Researcher: The target is a DUF4362 domain-containing protein from Planococcaceae, with this sequence: MEMKKIGLLMLLLAAASACNSGGTSFKASDIIENRHGEVSNEERLYQFYENTVSGEADAVRVTTFTTEGDPTYQDLYFDGNKIKSVEDSSEDKYGSGEVVERECSSILVLTSEKEMVYVLESCDPESEDPTILHLQE

Our starting design is a 72-residue minibinder: MTDDEFVAEYQAKFLQLLRLWLRWKKLKKQGDGAGAEQAERDYVQYTAENFTAEDLARYREIIRRFHEAAQQ

The predicted pose of the binder on its target:
């Protein structure tokens, strides 16, 4: 009895580990892309934001392309309480190439005249630019 | 109004603003110049009518307090 349950649990853990390889593998439907201000899948980021307010665990990737066409990634993981932000610029040939992790408390959704902005709030370590996505036309 | 009610209303207005922005974007992509100009005016008017600096300041403060309370 106990061994069967342990075996099933081990199988499920192995499958979960394979599916959750540190968040580096996202389905296309969970990726928001920003190509020089041309944003795709914006509604998915709103859904992530809404889940952080309701306490529903979620994960998304925001991919931003540099002017040279190199991708940078911001992976956001909400565990039901806190948001882990992993900024990965290692593929940016012209930048620092850093990978930076932060734990943040919430997302603020802000607007002015022709702009909508998603901003991480109360990050540790602090961010000089906590902007996730800036929508403007 | 309570903090919870304020945040819920703010979020509902932001979602409506996102829908207006997506409509503006869609019409531009379709090449409907007149439609896109009207959608832009609707977006700008909705922003001016529904989002003030005072509301923004209140929203930021409420969210900060909710988070602090959750940690205690």
């Amino acid at each position: 009895m106990e061994m069967k349950k342990i075996g099933l649990l081990m199988l499920l853990l192995a499958a979960a580990s394979a599916c959750n390889s540190g968040g580096t593998s996202f389905k296309a439907s969970d990726i928001i892309e920003n190509r020089h201000g041309e944003v795709s899948n914006e509604e998915r980021l709103y859904q992530f934001y809404e889940n952080t307010v309701s306490g529903e665990a979620d994960a998304v990737r925001v991919t931003t392309f540099t002017t040279e066409g190199d991708p940078t990634y911001q992976d956001l993981y909400f565990d039901g309480n806190k948001i882990k932000s992993v900024e990965d610029s290692s593929e940016d040939k012209y930048g620092s190439g850093e990978v930076v992790e932060r734990e943040c408390s919430s997302i603020l959704v802000l607007t002015s005249e022709k702009e909508m902005v998603y901003v991480l709030e109360s990050c540790d370590p602090e961010s000089e630019d906590p902007t996730i996505l800036h929508l403007q036309e | 109004m309570t903090d919870d009610e304020f945040v819920a209303e703010y979020q509902a207005k932001f979602l409506q603003l996102l829908r207006l922005w997506l409509r503006w974007k869609k019409l531009k992509k379709q090449g409907d110049g007149a439609g896109a100009e009207q959608a832009e005016r609707d977006y700008v008017q909705y922003t001016a009518e529904n989002f003030t600096a005072e509301d923004l300041a209140r929203y930021r403060e409420i969210i900060r307090r909710f988070h602090e309370a959750a940690q205690q």

Where does it sit?

Modeller: Its three helices cover a site formed by a target helix carrying E42, Y46 and Y49, strands carrying L108, V109, L110 and M116, and nearby loops. Every structure and binding outcome here comes from prediction, with nothing measured. Each round edits the template, meaning the best binder so far, and is compared with it.

Researcher: What comes of K to E at position 28, in helix 1, with L to E at position 56, in helix 3?

Modeller: A large predicted loss, with no reliable placement of the binder. K28 formed a salt bridge with target E137, and L56 lay against target L110. Glutamate plausibly suits neither an acidic nor a nonpolar partner, but the effects aren't separated.

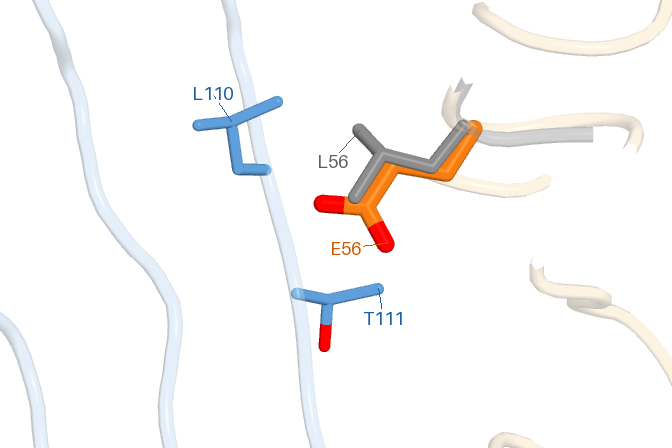
L to E at position 56, overlaid on the template's pose near target L110 and T111, with the old side chain gray, the new orange and target residues blue. In every panel, a dashed line is a polar contact in that particular model; the text goes by what most predictions agree on, which may be fewer bonds.

Researcher: And K to T at position 28 alone?

Modeller: That is predicted to be tolerated, and the template stays. The salt bridge to target E137 disappears, so it seems dispensable.

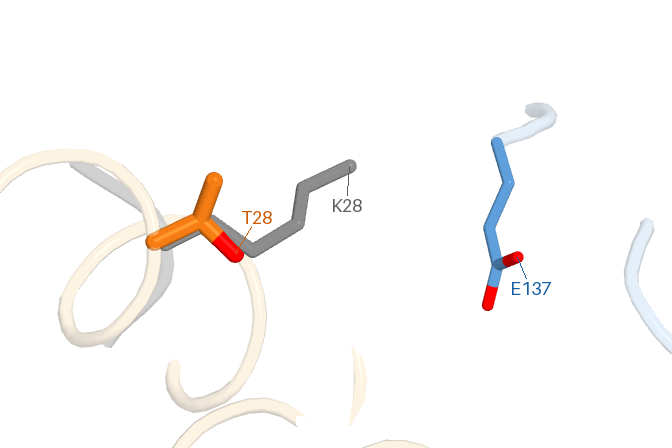
K to T at position 28, with target E137.

Researcher: What about K to V at position 25, in helix 1?

Modeller: It ranks worse. Lysine paired with target E42 and hydrogen-bonded to the backbone of target V39. Short, uncharged valine can do neither and only grazes target E137, which probably explains the loss.

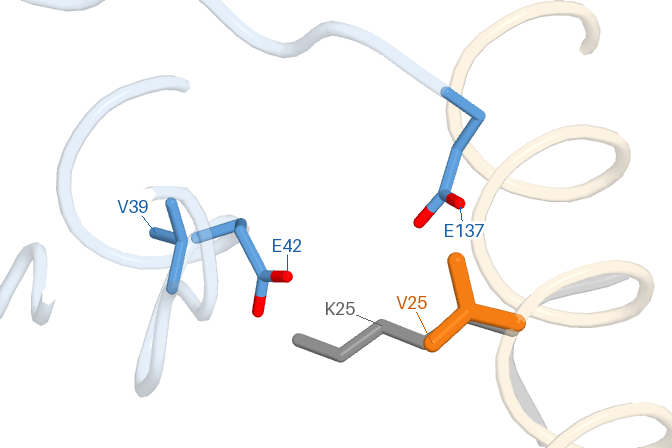
K to V at position 25, with target V39, E42 and E137.

Researcher: Take T to P at position 47, in helix 2, with Y to L at position 59, in helix 3.

Modeller: The modelled interface deteriorates sharply, and the binder shifts. T47 touched target E113, while Y59 hydrogen-bonded to target Y49 and covered L108 and V109. Neither replacement keeps a steady contact. Proline may distort its helix and leucine lacks tyrosine's reach, so either could contribute.

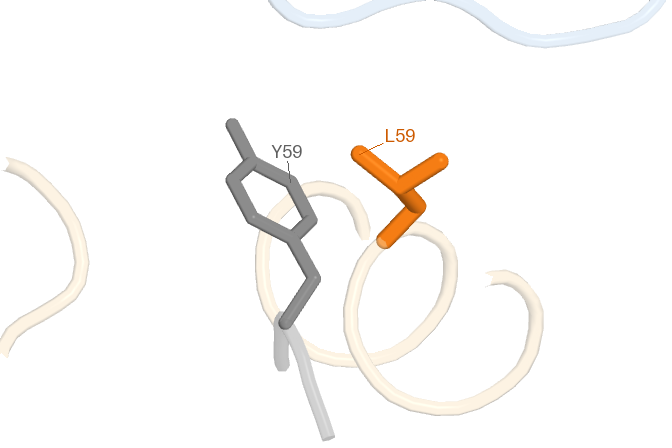
Y to L at position 59, with the old binder overlaid on the new pose.

Researcher: How about L to D at position 56 with Y to V at position 59?

Modeller: They rank far worse. The binder adopts a different pose, with D56 meeting target S112 and the E113 backbone, and V59 meeting target L110 and T111. These contacts apparently cannot replace the larger side chains' packing along the strand.

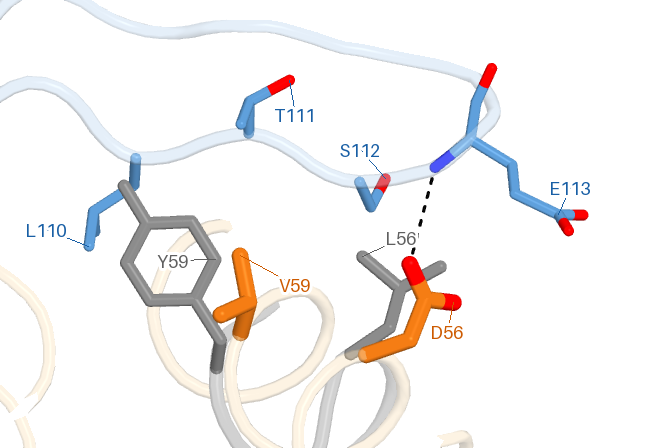
L to D at position 56 and Y to V at position 59, overlaid in the new pose with target L110 to E113.

Researcher: What does L to I at position 18, in helix 1, do?

Modeller: It gives a large predicted gain and becomes the template. Leucine touched target Y46 and M116, and isoleucine adds Y49 and Y118. The binder shifts, bringing its F14 and L15 against target Y49 while giving up hydrogen bonds from its Y10 and Q11. Leucine's shape may have hindered this seating.

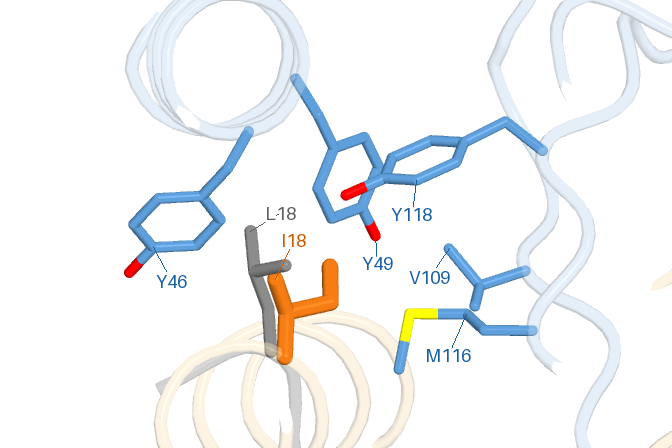
L to I at position 18, overlaid in the new pose with target Y46, Y49, M116 and Y118.

Researcher: And F to I at position 14, a helical turn away?

Modeller: This is predicted to improve binding and is carried forward. Isoleucine keeps the ring's contacts with target Y49 and V109 but drops L108. A smaller nonpolar group may fit more comfortably here.

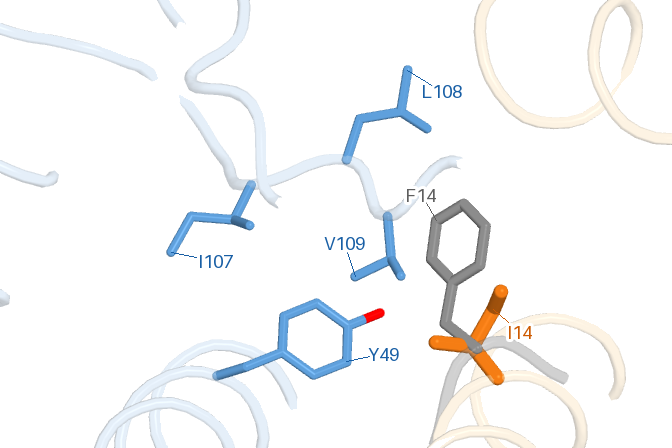
F to I at position 14, with target Y49, L108 and V109.

Researcher: What follows from L to N at position 22, in helix 1?

Modeller: A predicted loss. Leucine rested against target E42, E43 and Y46, whereas asparagine only skims E42 and Y46. A polar amide probably covers the ring and the glutamates' carbon stems less well.

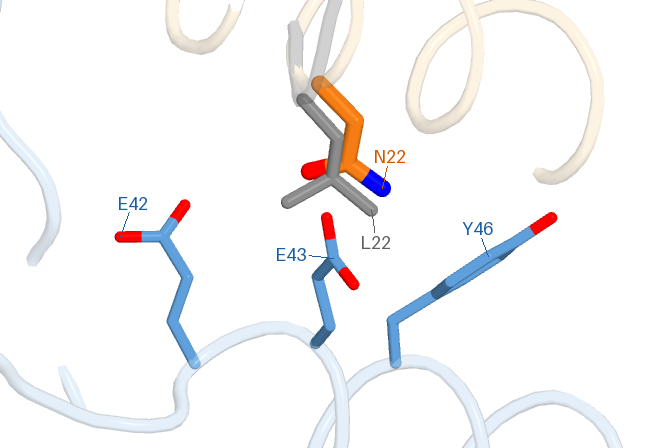
L to N at position 22, with target E42, E43 and Y46.

Researcher: How does L to I at position 15, in the same helix, fare?

Modeller: It ranks about level, so the template keeps leucine. Contact narrows from target Y46, Y49 and E50 to Y46 alone, suggesting some slack here.

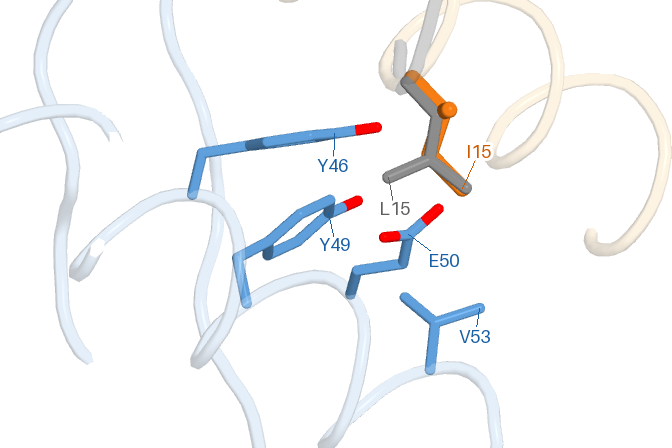
L to I at position 15, with target Y46, Y49 and E50.

Researcher: And L to P at position 15?

Modeller: That is predicted to be very damaging. Proline only brushes target Y46 and E50, and binder I18 loses target Y49 and Y118. Since reduced contact was tolerated with isoleucine, the likelier cause is helix disruption, as proline lacks a backbone hydrogen-bond donor.

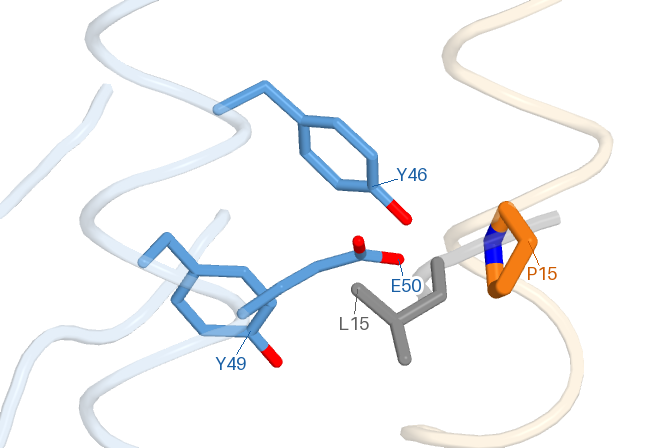
L to P at position 15, with target Y46, Y49 and E50.

Researcher: What about Y to W at position 59?

Modeller: It ranks far worse. Both rings touch target L108, but binder I18 loses target Y118 and binder L56 loses target L110. The bulkier ring may unsettle packing elsewhere.

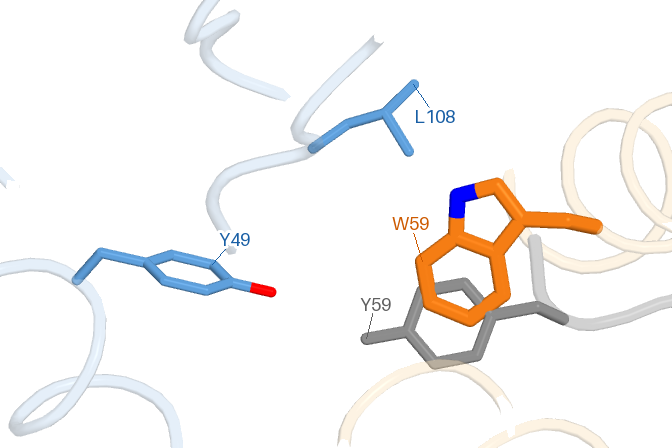
Y to W at position 59, with target Y49 and L108.

Researcher: And K to D at position 25?

Modeller: It is predicted to impair binding severely, leaving no dependable pose. The template's lysine bridges target E42 and E137, which would probably repel aspartate. That fits the milder loss with neutral valine.

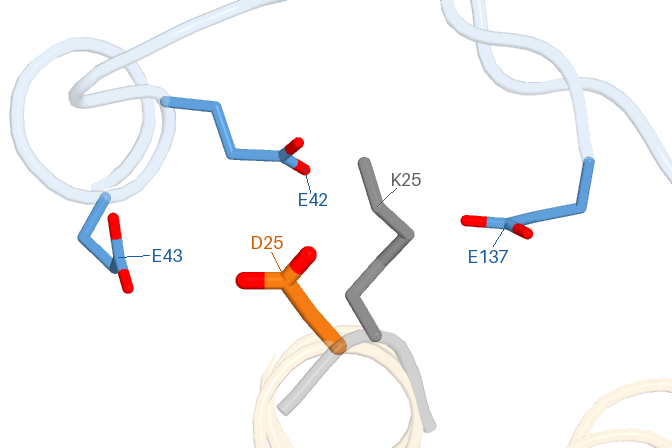
K to D at position 25, overlaid on the template's pose near target E42, E43 and E137.

Researcher: This round pairs L to K at position 56 with Y to R at position 59.

Modeller: The predicted loss is large. K56 trades target L110 for a glancing touch on T111, and R59 leaves target L108. Binder R60 also loses its salt bridge to target E121. Charges seem ill-suited to these leucines, though neither edit is isolated.

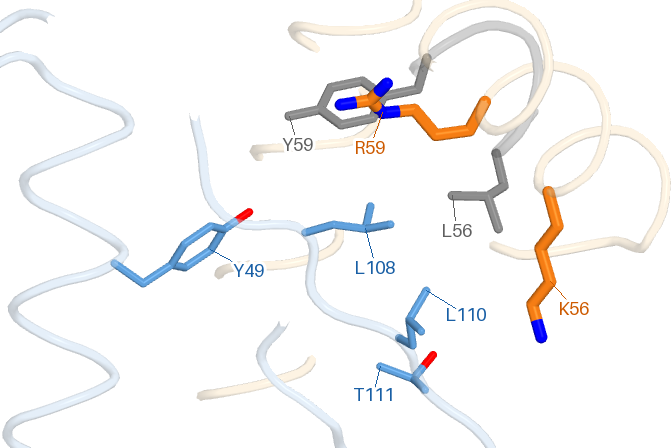
L to K at position 56 and Y to R at position 59, with target L108, L110 and T111.

Researcher: What of F to I at position 51, in a loop, with I to M at position 63, in helix 3?

Modeller: The modelled interface improves, and both join the template. I51 lightly touches target T111, where phenylalanine had no steady partner, and position 63 grazes target S106 as before. Binder H67 gains target S122, but these small changes don't clearly explain the gain or show which edit matters.

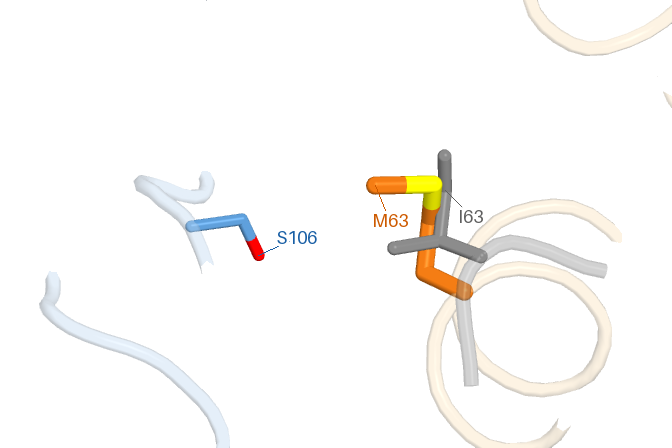
I to M at position 63, with target S106.

Researcher: And K to F at position 29, in helix 1?

Modeller: The ranking is essentially unchanged, and the template stays. Neither side chain steadily engages the target.

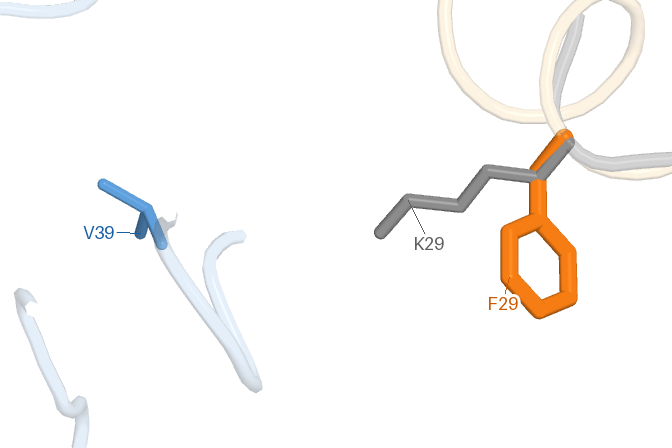
K to F at position 29, with target V39.

Researcher: Consider L to W at position 15 with H to I at position 67, in helix 3.

Modeller: Together they are predicted to be highly damaging, and the binder's placement becomes uncertain. Tryptophan may crowd leucine's spot against target Y46, Y49 and E50, while isoleucine cannot make histidine's hydrogen bonds to target K82 and S105. Either could be responsible.

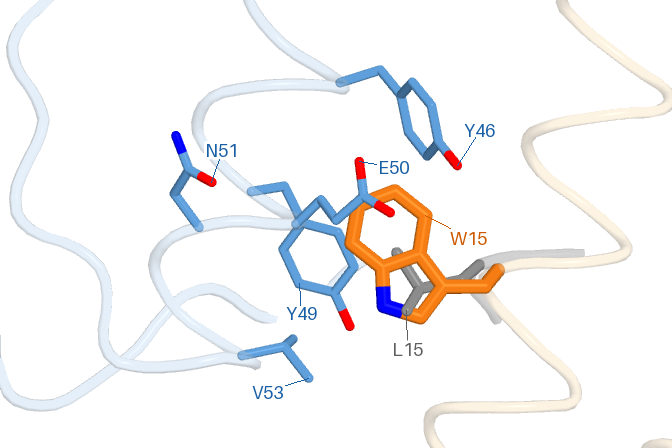
L to W at position 15, overlaid on the template's pose near target Y46, Y49 and E50.

Researcher: What happens with I to A at position 18?

Modeller: It is predicted to be tolerated, though the template keeps isoleucine. Alanine retains target Y46 and M116 but loses Y49, V109 and Y118. The earlier gain may therefore owe more to removing leucine than to isoleucine's added contacts.

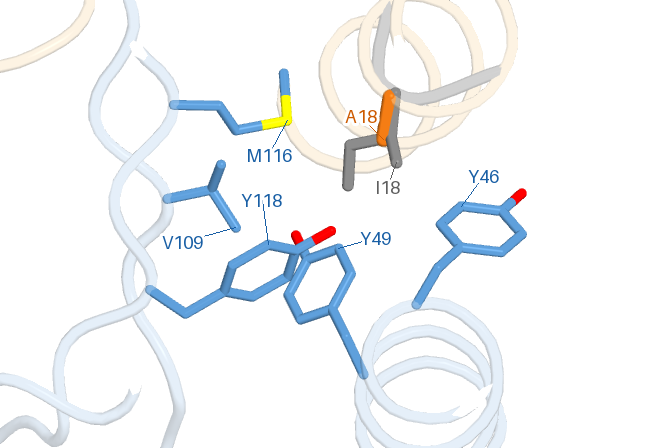
I to A at position 18, with target Y46, Y49, V109, M116 and Y118.

Researcher: And V to N at position 44, in helix 2?

Modeller: It ranks about the same and isn't kept. Valine's packing against target E113 fades to a light touch, suggesting that contact matters little.

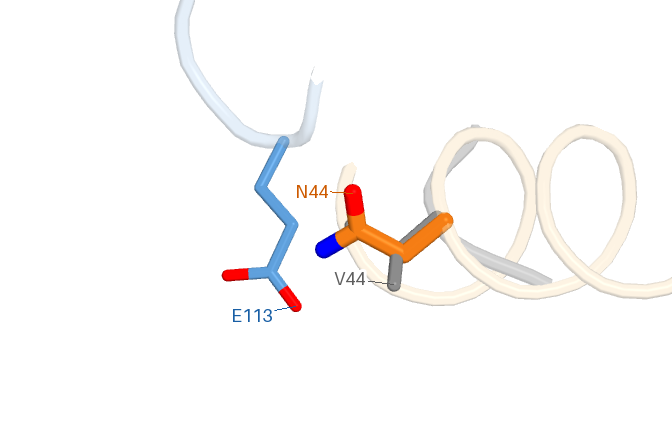
V to N at position 44, with target E113.

Researcher: Which design is best overall?

Modeller: The one carrying I14, I18, I51 and M63, which ranks far better than the start: MTDDEFVAEYQAKILQLIRLWLRWKKLKKQGDGAGAEQAERDYVQYTAENITAEDLARYREIMRRFHEAAQQ

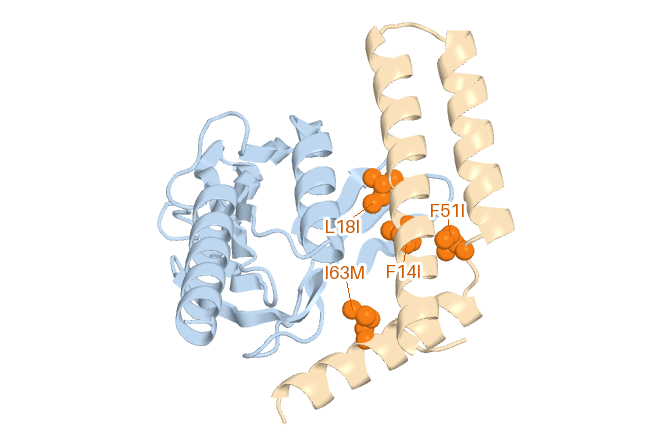
The final complex, with the target pale blue, the binder pale orange and side chains differing from the start as orange spheres.

Researcher: So what does this target want from a binder?

Modeller: The predictions favor compact nonpolar side chains on helix 1, facing the target patch around Y46, Y49, V109 and M116. In the binder, that means isoleucine at 14, leucine or isoleucine at 15, isoleucine or alanine at 18, and leucine at 22. Lysine at 25 suits target E42 and E137. On helix 3, they favor keeping L56 and Y59 against target L110 and L108, and H67 near target S105, although 56 and 67 were changed only in paired edits. Binder positions 28, 29 and 44 look more forgiving.

They argue against proline in the contacting helices, leucine at 18, asparagine at 22, losing or reversing the charge at 25, tryptophan at 59, and charged replacements for the pair covering the target's strand leucines.